Minibinder substitutions against a viral SWIM-type domain-containing protein

The binder covered a surface of this viral SWIM-type domain-containing protein formed by a loop rich in cysteine and glycine, with aromatic and charged side chains around it. All structures and outcomes were computed, and none was tested experimentally.

Target sequence: MSWNWYVNRDTIKIKVEERSWEQPEEVYNEDVDNYEETDNNVTKYDIECKVEINGKEIKHYTKLSAFLREFVNKSVVSNYADWYGESYKDTGIKYIAITKSWHYNLTDFYPFTCSCGVAGCSSIWDGIHVKWRKNSIEWRIKDKRDGYEKILDKMFYSFDREQYEQEVLTAYQTLYKLVEKNPENESAWIVEEFKSKI

Starting binder, 75 residues in three helices: SEREKESIIRKVERMRAEALRAIERVGGRDPERLEDLERMVFNLDSAIALIRRAGVDHARKVLRHITPLFREVMQ

Backbone model:
């Protein structure tokens, strides 16, 4: 029987629920290069993804697709080409140098965004560094810029790997069932993207 | 539709190109301005990557949210 070093694992829960709302129908107007509201209302369906860490809900919009992408890749380093697509290689931009100059890890995990899902739009500019170990998954936050101090109580988390993976899989399964019931759910594209990978 | 999503991508790509040109003009002369522009490019790259994977409804949402942010930064 080996000696147990006391290790406090953090816990994570990921809850996925359907939500609906009414909004004006939108039509693209080429003259102003933007969408405009019509007089017609439509009912929209999406999901709400809520994360609890150590029993405490993170009061911030959470992007489920970020968890799924990170789970599928399980990689310490994301591929710039996959993230930006091949079209950005053709622009002649010094993109990597700019990114490194900011120390932004564009390939890092960005689960906390505004509702549009764009990394950085909620002033959380650095991603979470995720390390996949044999029995644990670590989250490290290196930059104290605005955002993380308001939603996370620590700069380092160590989760039990099996428990973490099961929460992500359960969240996907919940989304899958919601989309099966209502194919008009705006998160249906997430099911399509990941069903062959999970 | 596919045509609609392609139009959205081209719009965001034009914003990105404009921001990169602004970065080249500013260089090291205004570090706070440079940081704002580099952050905008990061936002636009994240937006394009998301739009390529998402359905058209979400792509519309992205364009609606990023356009005013872009215009504010470019002032």
């Amino acid at each position: 029987m080996s000696w147990n070093w006391y290790v406090n694992r953090d816990t994570i829960k990921i809850k996925v629920e359907e939500r609906s709302w009414e909004q004006p129908e939108e039509v693209y107007n080429e003259d102003v290069d933007n969408y405009e509201e019509t007089d017609n209302n439509v009912t929209k369906y999406d999901i709400e993804c809520k994360v609890e860490i150590n029993g405490k809900e993170i009061k911030h919009y959470t992007k489920l697709s970020a968890f799924l992408r990170e789970f599928v890749n399980k990689s310490v380093v994301s591929n710039y080409a996959d993230w930006y697509g091949e079209s950005y290689k053709d622009t002649g931009i010094k993109y990597i140098a700019i990114t490194k100059s900011w120390h932004y890890n564009l390939t890092d995990f960005y689960p906390f965004t505004c509702s549009c899902g764009v990394a950085g739009c909620s002033s959380i500019w650095d991603g979470i560094h995720v390390k996949w170990r044999k029995n644990s998954i670590e989250w490290r936050i290196k930059d104290k810029r605005d955002g993380y101090e308001k939603i996370l109580d620590k700069m380092f988390y160590s989760f039990d790997r099996e428990q973490y993976e099961q929460e992500v899989l359960t969240a996907y399964q919940t989304l899958y069932k919601l989309v099966e019931k209502n194919p008009e759910n705006e998160s249906a594209w997430i099911v399509e993207e990941f069903k062959s990978k999970i | 539709s596919e045509r609609e999503k392609e139009s959205i991508i081209r719009k965001v790509e034009r914003m990105r190109a404009e921001a990169l040109r602004a970065i080249e003009r500013v260089g090291g002369r205004d570090p706070e301005r440079l940081e704002d522009l580099e952050r905008m490019v990061f936002n636009l790259d994240s937006a394009i990557a998301l739009i390529r994977r998402a359905g058209v409804d979400h792509a519309r949402k992205v364009l609606r949210h990023i356009t005013p942010l872009f215009r504010e930064v470019m002032q």

Initially, the binder's second helix lay across target Val118, Ala119 and Trp125, while its third met target Cys116.

1. Carrying E35R, the binder was predicted to attach more firmly than the starting design. Binder Glu35, in helix 2, had formed a salt bridge with target Arg145, whereas arginine found no lasting partner. The contacts did not explain the gain. E35R was carried forward.

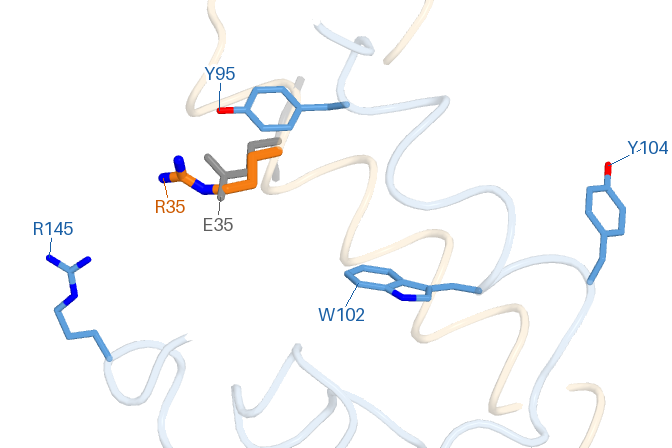
E35R, with the old side chain in gray, the new one in orange, and target Trp102, Tyr104 and Arg145 in blue. Here and below, any dashes link polar atoms that lie close in one sampled model; the text follows the consensus of the predictions, so the two can differ.

2. With R3E, I9L and L50I applied, predicted binding was reduced. Neither helix 1 position engaged the target before or after. In helix 2, Ile50 kept leucine's contacts with target Gly117 and Val118 but lost Trp189, and the binder shifted. Isoleucine's different branching may have contributed, though it was not tested alone.

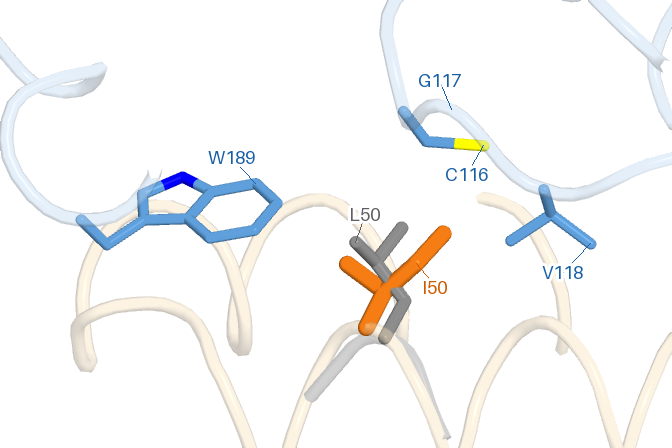
L50I beside target Gly117, Val118 and Trp189.

3. Introducing K11E, F42I and A47M greatly decreased predicted affinity, and the binder could not be placed reliably. Binder Lys11 had paired with target Asp33, which glutamate might repel. Binder Phe42 had rested against target Tyr110, Ala119, Gly120 and Trp125, and binder Ala47 against target Val118, where methionine may have been too bulky.

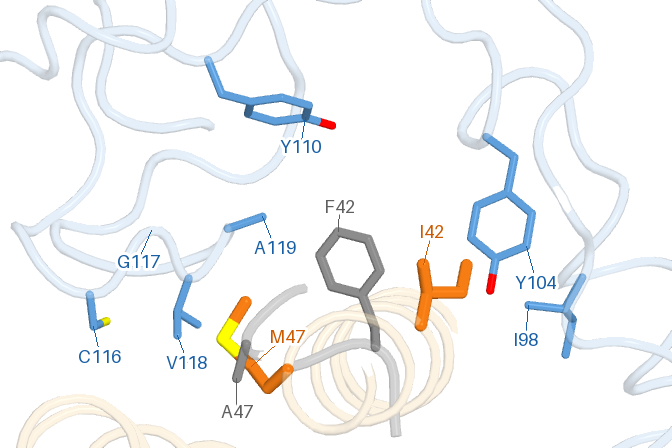
F42I and A47M near target Tyr110, Val118 and Ala119.

4. Following R39L, the target was expected to be bound worse than by the best design so far. Leucine in helix 2 retained arginine's contact with target Trp125 and added Trp102, but binder Val62 left target Val118. The extra hydrophobic contact apparently did not compensate.

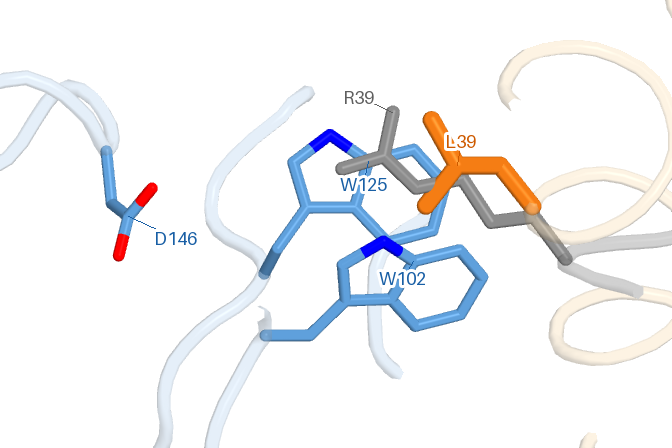
R39L beside target Trp102, Trp125 and Asp146.

5. For the R3E variant, computed binding was roughly at parity with the best design so far. Neither side chain engaged the target from helix 1, which probably made the charge reversal tolerable. Binder Arg64 gained a salt bridge to target Glu37 without evident benefit, and this design was not adopted.

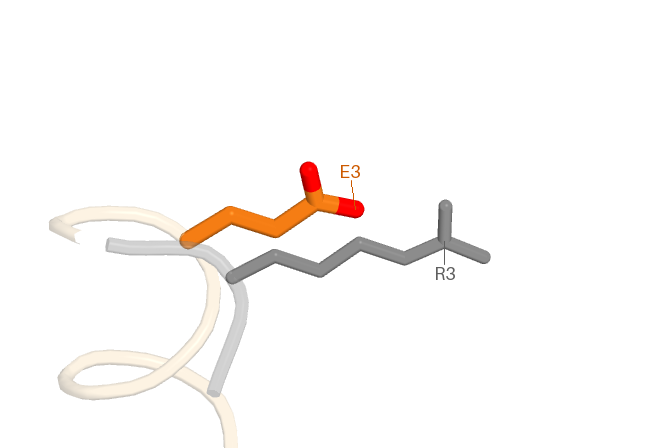
R3E, with no target residue near enough to draw.

6. When the binder carried F42L, its predicted affinity fell. Leucine held none of the ring's contacts with target Tyr110, Ala119, Gly120 and Trp125, although binder Ser46 gained a hydrogen bond to the target's Ala119 backbone. This single substitution suggested that the site suited phenylalanine's reach and flat face.

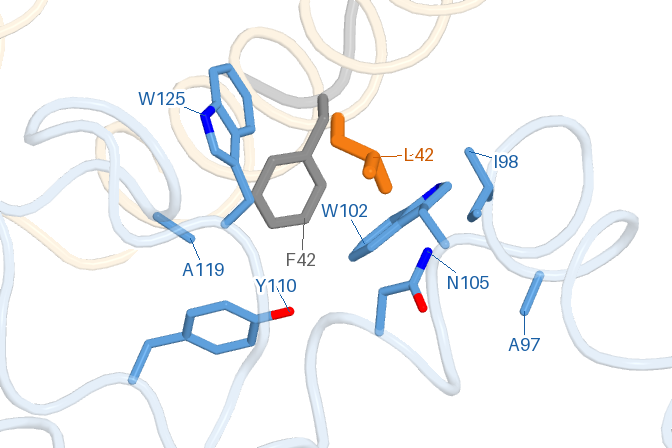
F42L near target Tyr110, Ala119 and Trp125.

7. Carrying R39E, M40F and R60E, the binder was predicted to attach far less firmly, with no dependable placement. Binder Arg39 and Arg60 had lain against target Trp125 and Tyr35 respectively, while binder Met40 had no stable partner. Glutamate generally suits aromatic faces less well than arginine does, but the three effects could not be separated.

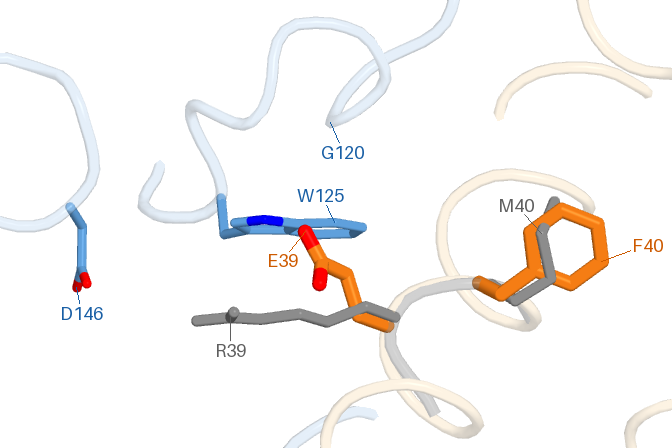
R39E and M40F, laid onto the earlier design's pose, near target Gly120, Trp125 and Asp146.

8. With F42P, N43K and V62L applied, modelled binding was sharply reduced and the binder's position became uncertain. Binder Asn43 had hydrogen-bonded to the backbone of target Ala119, and binder Val62 had touched target Val118. Proline removed the Phe42 ring and may also have disrupted helix 2.

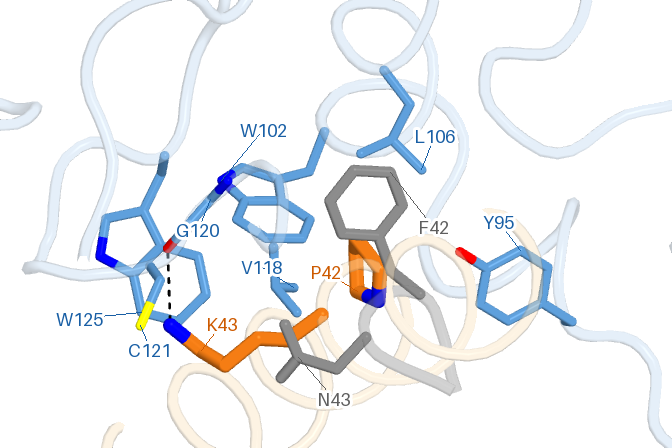
F42P and N43K near target Val118, Gly120 and Trp125.

9. Introducing P31L, E38L and A54L greatly decreased predicted affinity, leaving no trustworthy model of the complex. In helix 2, Pro31 had made no lasting contact and Glu38 had only grazed target Ala97. Ala54, in a binder loop, had sat against target Trp189, where leucine perhaps lacked room.

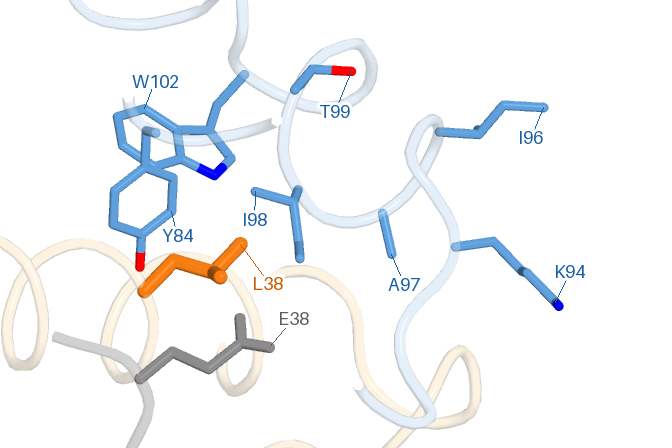
E38L near target Ala97, Ile98 and Trp102.

10. Following G55T, the target was expected to be bound far worse than by the best design so far. The binder's loop glycine had brushed target Trp189, and threonine instead hydrogen-bonded to target Glu186. The binder shifted, and its Phe42 and Asn43 both left target Trp125. The loop may have needed a backbone shape that glycine adopts more easily.

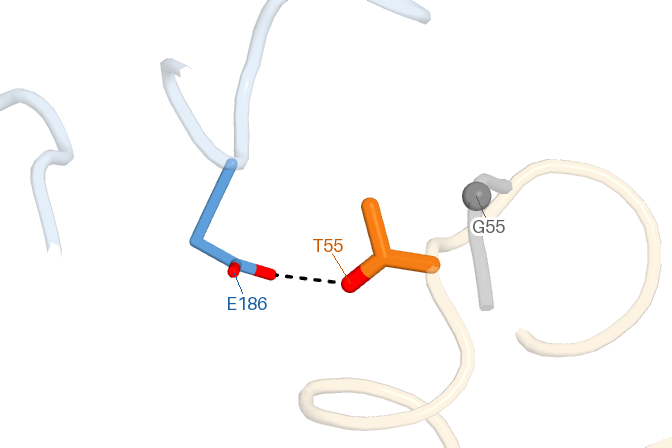
G55T beside target Glu186.

11. For the variant with R3E, S46E and L50I, computed binding showed a large gain over the best design so far. Binder Glu3 stayed out of contact, Glu46 traded serine's packing on target Ala119 for a glancing approach to target Arg69, and Ile50 kept only target Gly117. As the binder shifted, its Arg39 gained a salt bridge to target Asp126, and its Asn43 met target Val118 and hydrogen-bonded to the Gly120 backbone. These gains may have outweighed losses such as binder Phe42 leaving target Ala119 and Trp125. No substitution could be credited alone, and all three were carried forward.

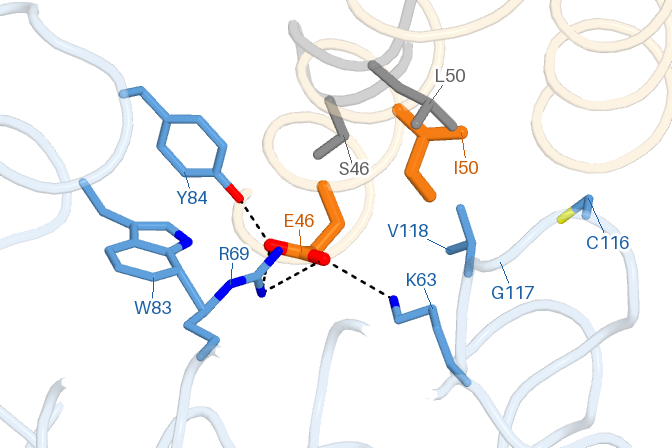
L50I and S46E near target Lys63, Arg69, Gly117 and Val118.

12. When the binder carried R16F, E38Y and N43S, its predicted affinity fell steeply. Previously unengaged position 16 in helix 1 reached target Tyr88 and Ile93. Binder Tyr38 met target Lys100 and Tyr104, giving up glutamate's hydrogen bond to target Ser101. Binder Ser43 bonded to the target backbone at Ala119 instead of Gly120. The binder moved, and helix 3 lost contacts with the target loop, possibly a costly exchange.

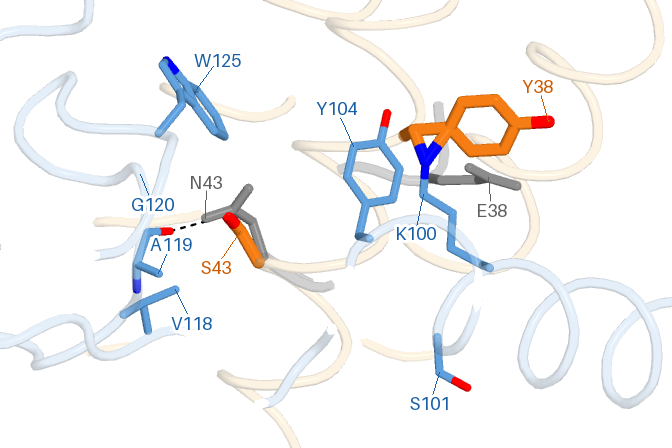
E38Y and N43S near target Ser101, Tyr104, Ala119 and Gly120.

13. Carrying R16H, F42I and I66P, the binder was predicted to attach far less firmly and had no reliable position. Binder Arg16 had lacked a partner, but Phe42 had rested on target Tyr80 and Tyr110, and Ile66 had grazed target Val118 and Cys121. Losing the ring and placing proline in helix 3 were both plausible causes.

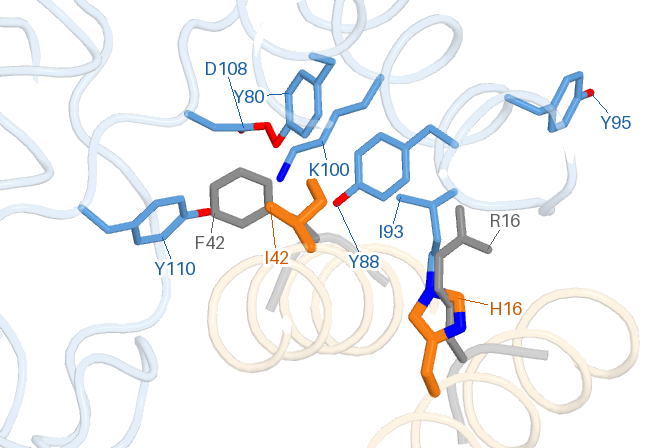
F42I and R16H near target Tyr80, Tyr88 and Tyr110.

14. With R35M, F42M and E46R applied in helix 2, modelled binding was greatly reduced. Binder Met35 lost the salt bridge that arginine had by then formed with target Asp146. Binder Met42 kept target Tyr80 but exchanged Tyr110 for Trp83 and Leu106. Binder Arg46 lay against target Tyr110 rather than near Arg69. Poorer charge matching and altered packing may both have mattered.

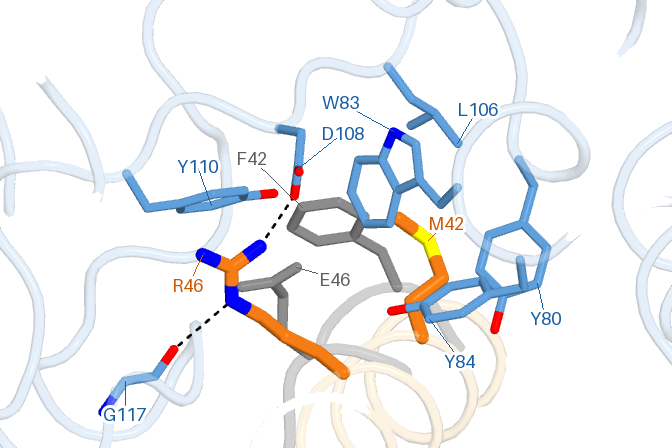
E46R and F42M near target Tyr80, Trp83, Leu106 and Tyr110.

15. Introducing R16W left predicted affinity essentially unchanged. Unlike arginine, tryptophan reached from helix 1 to target Tyr88, Ile93 and Ile96, and the binder shifted. Covering this hydrophobic patch apparently brought no net benefit, and R16W was not kept.

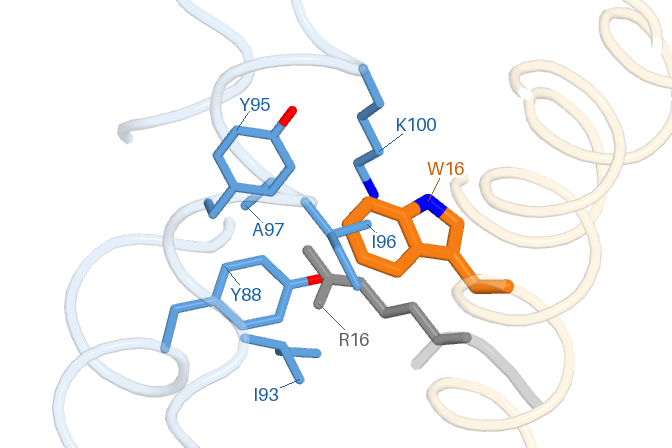
R16W beside target Tyr88, Ile93 and Ile96.

16. Following R16Q, R39K and E46A, the target was expected to be bound far worse than by the best design so far. Binder position 16 remained unengaged. Binder Lys39 kept target Trp125 and Asp126 but lost the salt bridge to Asp146, while binder Ala46 no longer approached target Arg69, and the pose changed. Arginine's broader charged group may have spanned the aspartates better, though losing Glu46 could also have mattered.

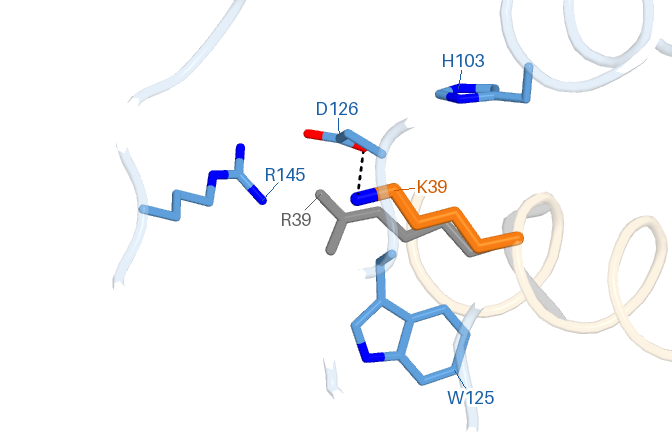
R39K, with the old binder laid onto the new pose, near target Trp125, Asp126 and Arg145.

Design 11 was the best overall. It carried R3E, E35R, S46E and L50I, and was predicted to bind far better than the starting design.

Final sequence: SEEEKESIIRKVERMRAEALRAIERVGGRDPERLRDLERMVFNLDEAIAIIRRAGVDHARKVLRHITPLFREVMQ

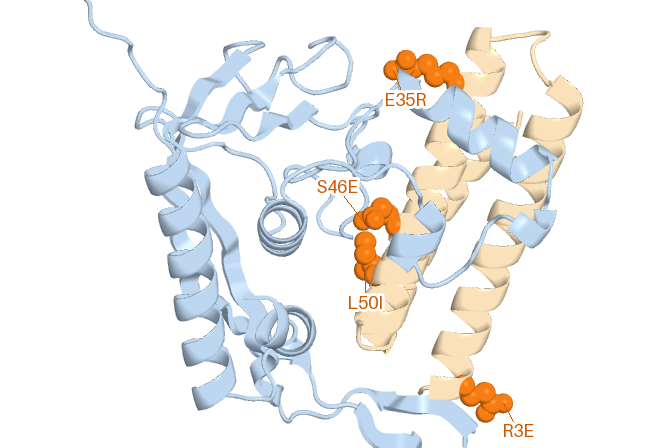
The final complex, with the target pale blue, the binder pale orange and the substituted side chains as orange spheres.

The predictions favored an interface carried by binder helices 2 and 3. In helix 2, this meant an aromatic ring at 42 against target Tyr80 and Tyr110, arginines at 35 and 39 facing the target's Asp126 and Asp146 patch, and hydrogen-bonding side chains at 38 and 43 for target Ser101 and Gly120. Glutamate at 46 and isoleucine at 50 were favored only as part of a combination. In helix 3, His58, Lys61, Val62, His65 and Leu69 supplied hydrogen bonds and close packing along the target loop from Cys114 to Cys121. The predictions disfavored leucine at binder positions 39 or 42, threonine in place of Gly55 and, less certainly, proline within either helix.